Scientist: The target is an Rrf2 family protein: MKYSTKLSDALHILAFLSMGAGQRITSAKIAESVKTNPAYIRQLMAALKSAGIITSSQGQANAELTRQPGEITVLDVYRAIEGNKPLLHWDIDTNPECGVGIYVQLSIADFYQEIQRAAEQKMQTITLQDIIDRYGKKLDELEQKSK

The starting nanobody, numbered sequentially rather than by an antibody scheme, is: EVQLVESGGGLVQAGGSLRLFCAASGFPFNLYIFAWLRQAPGKRREWVADIGWFGYATYADSVKDRFTISRDNAKNTVSLQMNSLKPEDTAIYFCARARKLPPPREALVNDPDTYWGQGTQVTVSS

The predicted pose of the binder on its target:
């Protein structure tokens, strides 16, 4: 299984927009920071816009958050980027004529749903403001070592 | 130790030009946003220009089209090219390091996370 980085990349975009208010932060510049291509960043921004998390006008280098960073949860961003896709996937292509295999996959699916539910509960408690605040604390640690 | 050291100030006649430099050390330069602010005698410190992580610059209306801020991540320097100087540009100019750009930019003055240099005097005579 390959873990998606879309959520991390989307939170990266939102942190830049929040902390650099009034700056023209283009998809090309964000792509440099994430080490990816601008088309992918535009795709993520389009998903964030469709979910109502950001706005932009004609001219596109003016994206803004639609609400305060403390009002944007990690779950909001996860839903915007992944939709209904779970974090973990079970194998639905097992042999249907193997009764043990079917019930093993049903059992795995039950626990994957429990894990998904717990993850979503945690995502709902973490906001973009929490991420920005933690970034500030990491800079505090860096600056204390400079003293 | 975090240090911001301004240089390039001086006396210049109206219409002239100066280039200010800010040498930064003691921290990872590319993690921060930089600004120039100025303080005229008897006045509050005011925002002049700022430059973000990616080199986008914004300017106060009073200096737009006359001043240019730039950053050199390789040399850890910020500069302010000041053209068409006017007597009202007379002030102590401060380099500032910031973690974010608040709205409005004047809020940088009161942000405890803002780090300031000692300043360099610019005097524009008529």

All structures and binding outcomes here are predicted, not measured.

Is the nanobody variant with F to D at position 54 and L to V at 101 worth synthesizing for tighter binding?

Colleague: No, it is predicted to bind far worse. Binder F54 rests against target F16, I25, K29 and S33, and binder L101 against target Q23. The variant has no reliable pose, but a charge probably suits that partly greasy patch poorly. The starting design remains the template we build on.

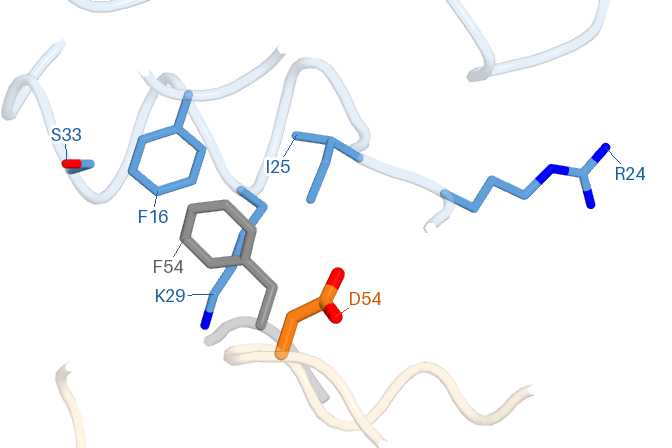
F54D near target F16, I25, K29 and S33, with the old side chain gray, the new orange and the target blue. These views use one predicted model apiece and draw its polar contacts as dashes; only those that persist from model to model count as bonds in the text.

Scientist: Does P to F at position 28 with L to R at 31 outperform the template?

Colleague: No, it is expected to underperform badly. Binder P28 touches target L142, while binder L31 grazes target Y135, L139 and L142. Arginine may be unwelcome beside these hydrophobic residues, though no dependable pose shows which mutation matters.

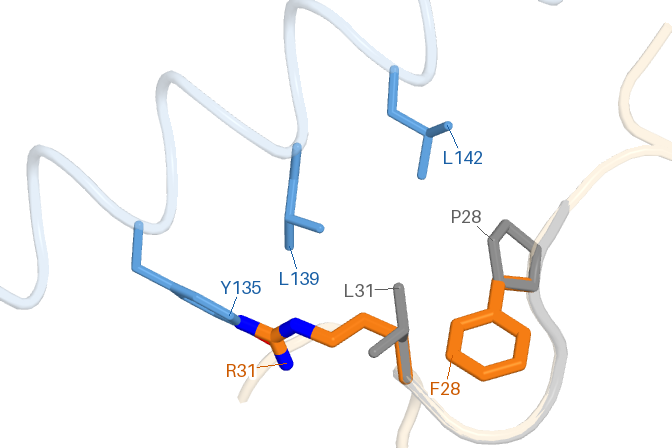
P28F and L31R overlaid on the template's pose, near target Y135, L139 and L142.

Scientist: What's the effect of Y to F at position 32 with R to N at 97?

Colleague: Negative, and strongly so in the prediction. Target E143 takes a hydrogen bond from binder Y32 and a salt bridge from binder R97. The new pose is uncertain, but removing both hydroxyl and charge plausibly strands that glutamate.

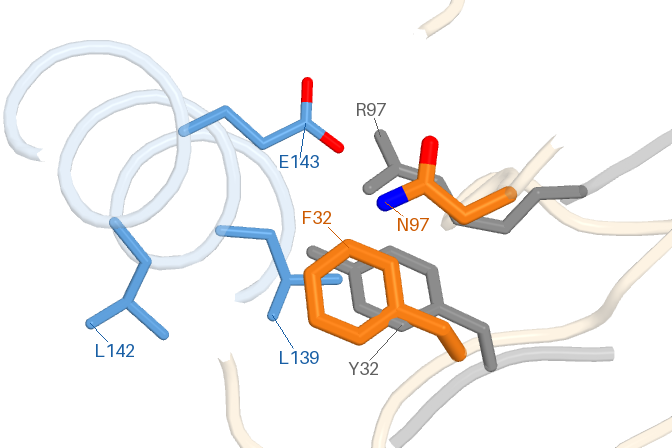
Y32F and R97N near target L139, L142 and E143.

Scientist: Is G to A at position 26 with Y to R at 56 worth making?

Colleague: No, predicted binding is worse, with no trustworthy pose. Binder G26 only brushes target S146, but binder Y56 lies against target R24, which another arginine might repel.

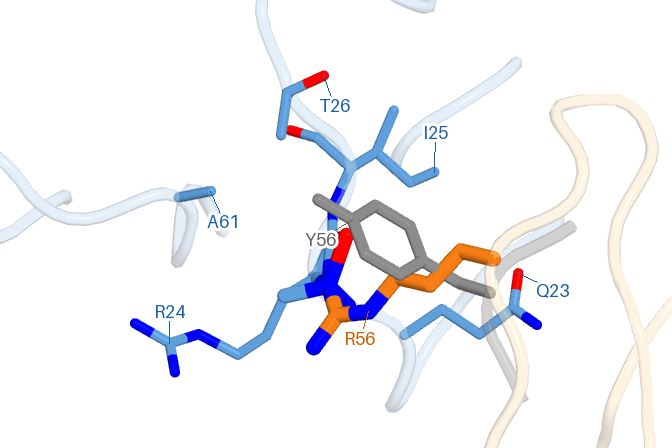
Y56R near target Q23, R24 and I25.

Scientist: Does F to V at position 54 with R to S at 105 beat the template?

Colleague: No, it is predicted to fall far behind and cannot be placed confidently. Valine would cover less of target F16 and I25 than the ring does, and serine may not reach the backbone of target A21, which binder R105 hydrogen-bonds to.

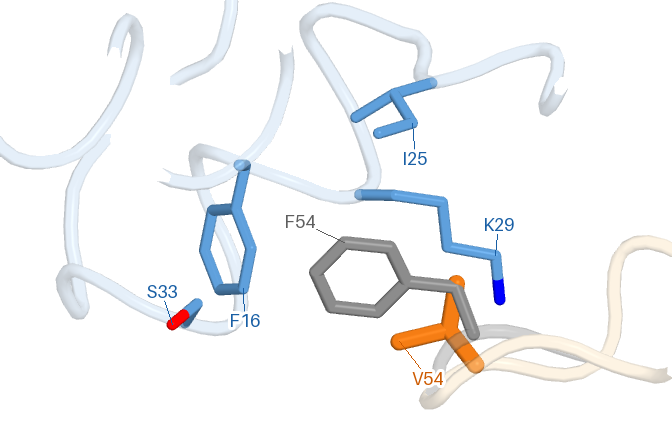
F54V overlaid on the template's pose, near target F16, I25, K29 and S33.

Scientist: What's the effect of F to Y at position 54 with R to D at 105?

Colleague: Sharply negative, as computed, again without a reliable pose. Tyrosine keeps the ring, but its hydroxyl may not fit. Aspartate cannot donate arginine's hydrogen bond to target A21. Either could be responsible.

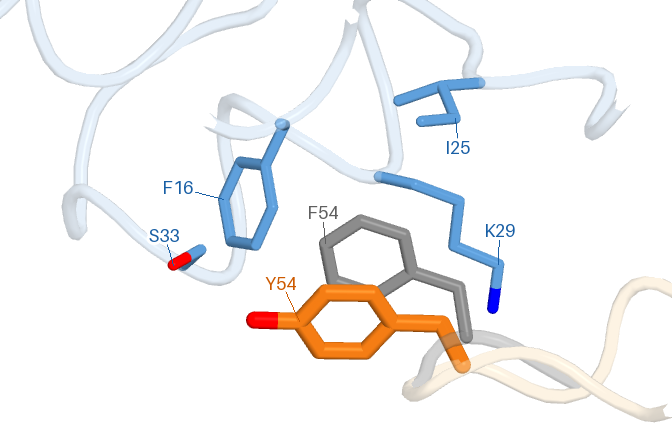
F54Y overlaid on the template's pose, near target F16, I25, K29 and S33.

Scientist: Is I to H at position 33 with K to V at 100 worth synthesizing?

Colleague: Yes, it is predicted to bind better and becomes the template. Binder I33 hardly reaches target M19, whereas histidine hydrogen-bonds to its backbone. Valine keeps lysine's contact with that methionine. Binder F27 and P103 also gain contacts with target E143 and A21 respectively, while binder W53 leaves target G20. The new bond may explain the gain, but the two mutations aren't separated.

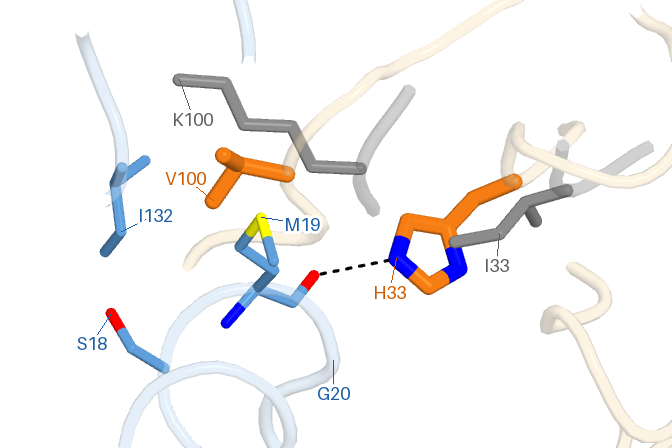
I33H and K100V near target S18, M19, G20 and I132.

Scientist: Does P to K at position 28 with G to Y at 52 outperform this template?

Colleague: No, modelled binding is far worse, and the pose is unresolved. Binder G52 hydrogen-bonds through its backbone to target Q23, so a bulky ring could crowd that close approach. The cost of replacing proline beside target L142 is unclear.

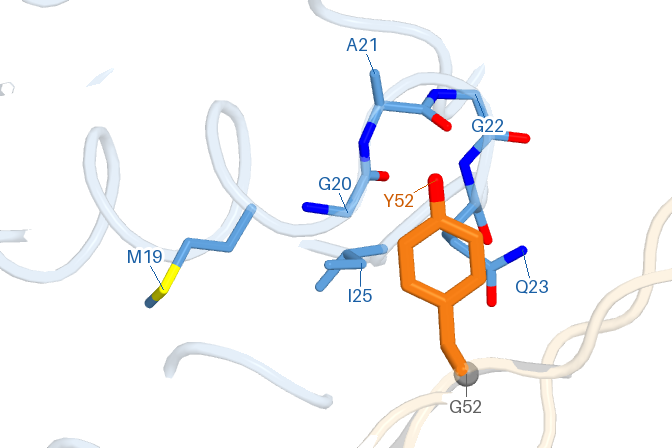
G52Y overlaid on the template's pose, near target M19 through Q23 and I25.

Scientist: What's the effect of T to N at position 58 with P to N at 104?

Colleague: Positive, by prediction, and both mutations carry forward. Binder T58 only skims target G22 and Q23, while asparagine hydrogen-bonds to the G22 backbone. Binder position 104 has no persistent contact before or after, so 58 seems the likelier contributor, though losing proline could alter the loop.

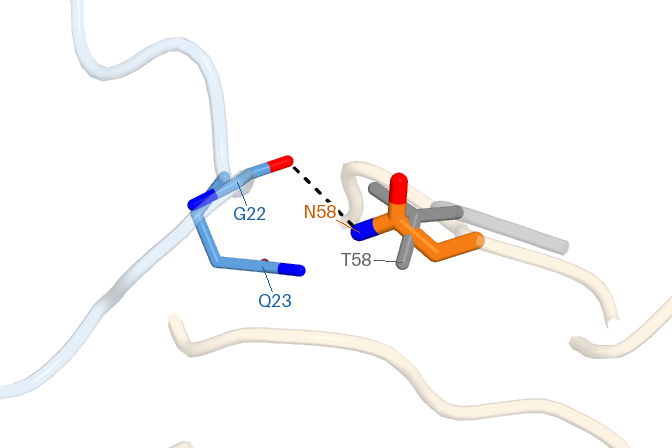
T58N near target G22 and Q23.

Scientist: Is W to L at position 53 with Y to D at 56 worth making?

Colleague: No, it is expected to bind worse. Binder W53 spans target F16, M19 and I25, but leucine reaches only F16. Aspartate keeps tyrosine's contacts and adds a hydrogen bond to the backbone of target R24, and binder H33 gains packing against target M19. The lost tryptophan surface probably outweighs those additions.

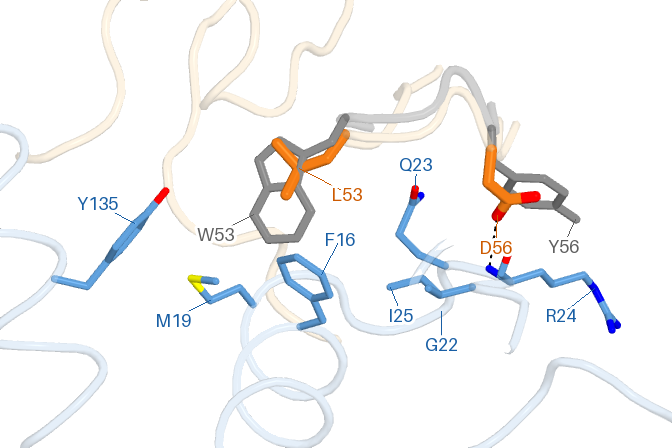
W53L and Y56D near target F16, M19, Q23, R24 and I25.

Scientist: Does P to K at position 28 with W to K at 53 do better than the template?

Colleague: No, it does far worse in the prediction, with no convincing pose. Lysine at 53 would put a charge where tryptophan covers three hydrophobic target residues. That is a plausible cause, although lysine near target L142 may contribute.

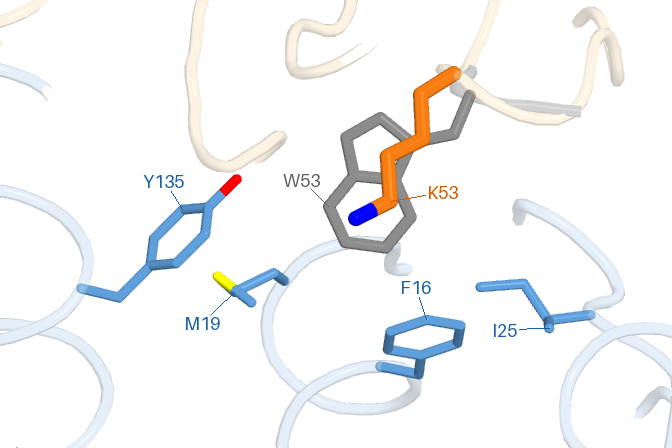
W53K overlaid on the template's pose, near target F16, M19, I25 and Y135.

Scientist: What's the effect of N to Y at position 58 with L to I at 101?

Colleague: Strongly negative, as modelled. Binder Y58 bonds to the target backbone at Q23 instead of G22, and binder I101 shifts a backbone bond from target A21 to G22. Binder R105 also gains contact with G22, but binder Y56 abandons target Q23 and R24 for K29. The grip on this target loop appears to be rearranged unfavorably.

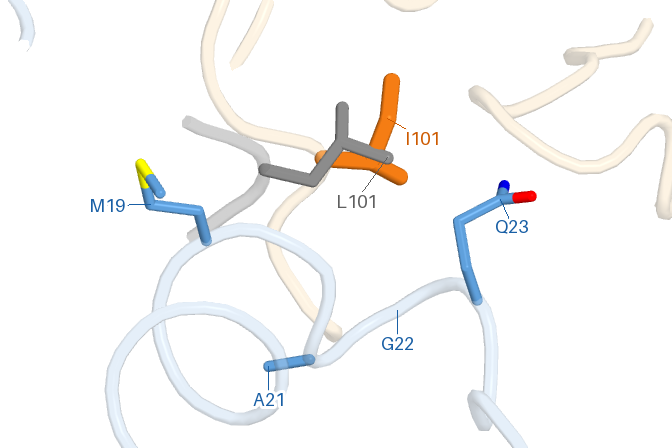
L101I near target M19, A21, G22 and Q23.

Scientist: Is Y to A at position 56 with N to S at 58 worth synthesizing?

Colleague: No, predicted binding is weaker. Both smaller residues scarcely reach the target's G22 to R24 stretch, losing tyrosine's packing and both positions' hydrogen bonds. New contacts from binder L31 and R99 to target L139 and G136 apparently don't compensate.

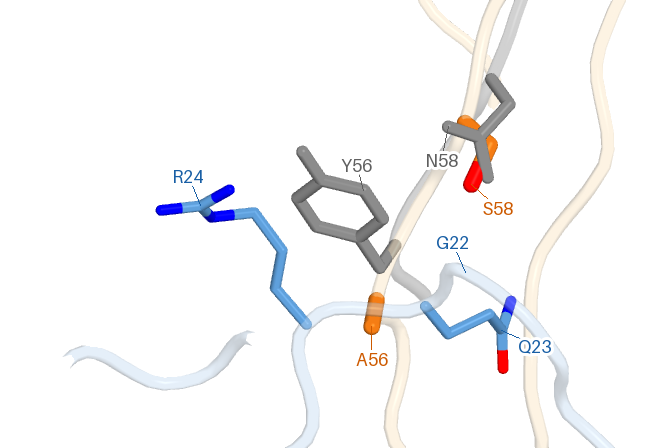
Y56A and N58S near target G22, Q23 and R24.

Scientist: Does Y to F at both positions 32 and 56 outperform the template?

Colleague: No, it is predicted to underperform by a wide margin. Binder F56 keeps tyrosine's contacts. Binder F32 still meets target L139 but loses the hydrogen bond to E143, and binder H33 loses its bond to target M19. That points toward the hydroxyl at 32, since both variants lacking it fare badly, though neither isolates it.

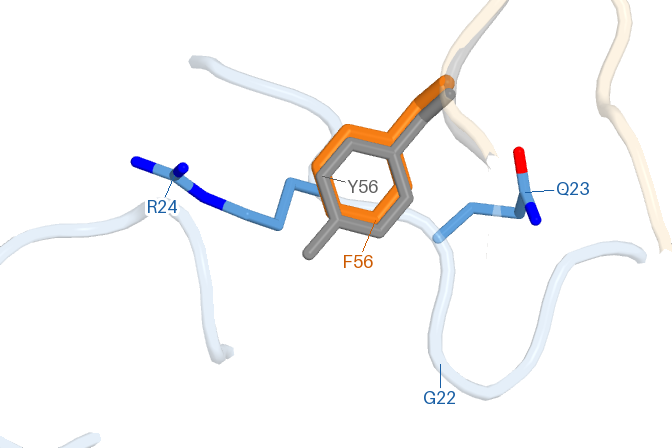
Y56F near target G22, Q23 and R24.

Scientist: What's the effect of H back to I at position 33 with V to P at 100?

Colleague: Heavily negative, the prediction says. Proline still touches target M19, but isoleucine loses the bond to its backbone. Backbone bonds from binder Y56 to target Q23 and binder L101 to target A21 also vanish, and binder D113 approaches the like-charged target D140. Histidine's loss, proline's rigidity or both may be to blame.

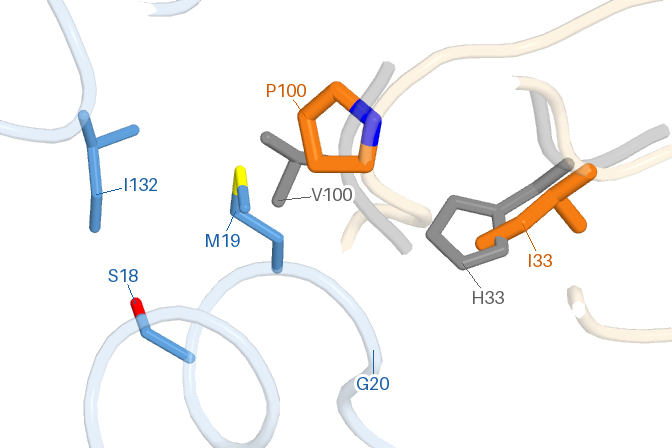
H33I and V100P near target S18, M19, G20 and I132.

Scientist: Is P to F at position 28 with G to Y at 52 worth making?

Colleague: No, it is expected to bind far worse and has no dependable pose. Tyrosine may again disrupt glycine's close approach to target Q23. Phenylalanine in place of proline beside target L142 has also appeared in an earlier poor variant, so both remain suspects.

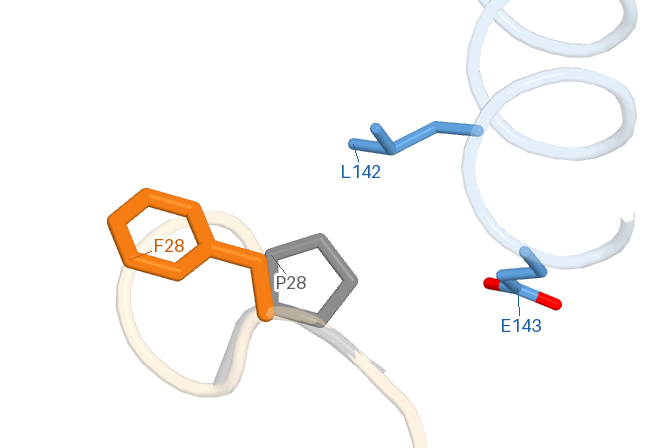
P28F overlaid on the template's pose, near target L142 and E143.

Scientist: Does P to D at position 28 with A to V at 98 outperform the template?

Colleague: Yes, it is predicted to bind better, and both mutations stay. Binder D28 gives up proline's contact with target L142, and binder position 98 has no lasting contact either way. Binder L101 gains packing against target G20, but the contacts don't clearly explain the improvement.

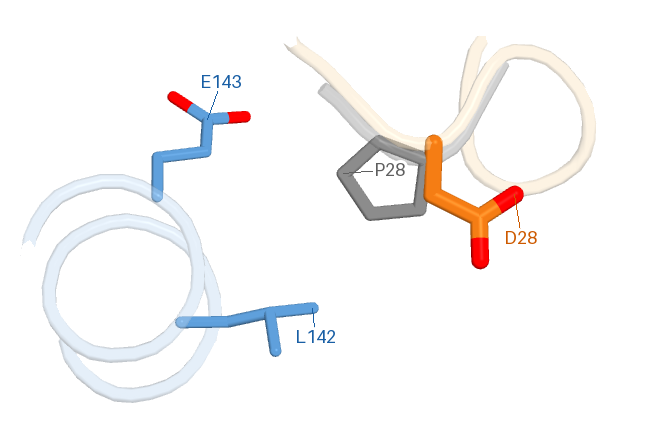
P28D near target L142 and E143.

Scientist: Which design comes out best overall?

Colleague: The one carrying P28D, I33H, T58N, A98V, K100V and P104N. It has a confidently modelled interface and is predicted to bind far better than the start: EVQLVESGGGLVQAGGSLRLFCAASGFDFNLYHFAWLRQAPGKRREWVADIGWFGYANYADSVKDRFTISRDNAKNTVSLQMNSLKPEDTAIYFCARVRVLPPNREALVNDPDTYWGQGTQVTVSS

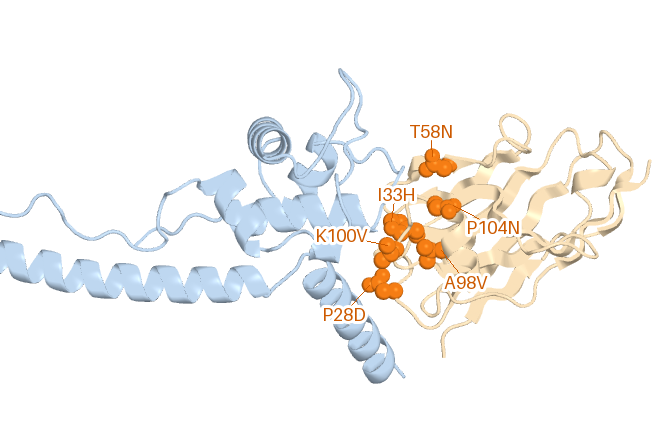
The final complex, with the target pale blue, the binder pale orange and side chains changed from the start as orange spheres.

Scientist: So what does this target want from a binder?

Colleague: The predictions favor large aromatics, binder W53 and F54, over the hydrophobic patch around target F16 and I25. Along target M19 to R24, they favor hydrogen bonds, many to its backbone. These come from the side chains of binder H33, D50, N58 and R105 and the backbones of G52, Y56 and L101, with Y56 and V100 adding packing. On the target helix bearing D140 and E143, they favor positive charges at binder R97 and R99 and the hydroxyl of Y32.

They argue against shrinking or charging binder positions 53, 54 and 56, adding bulk at 52, or removing the partners of target E143, while proline at binder position 28 looks dispensable. Every variant pairs two mutations, so each preference remains an inference.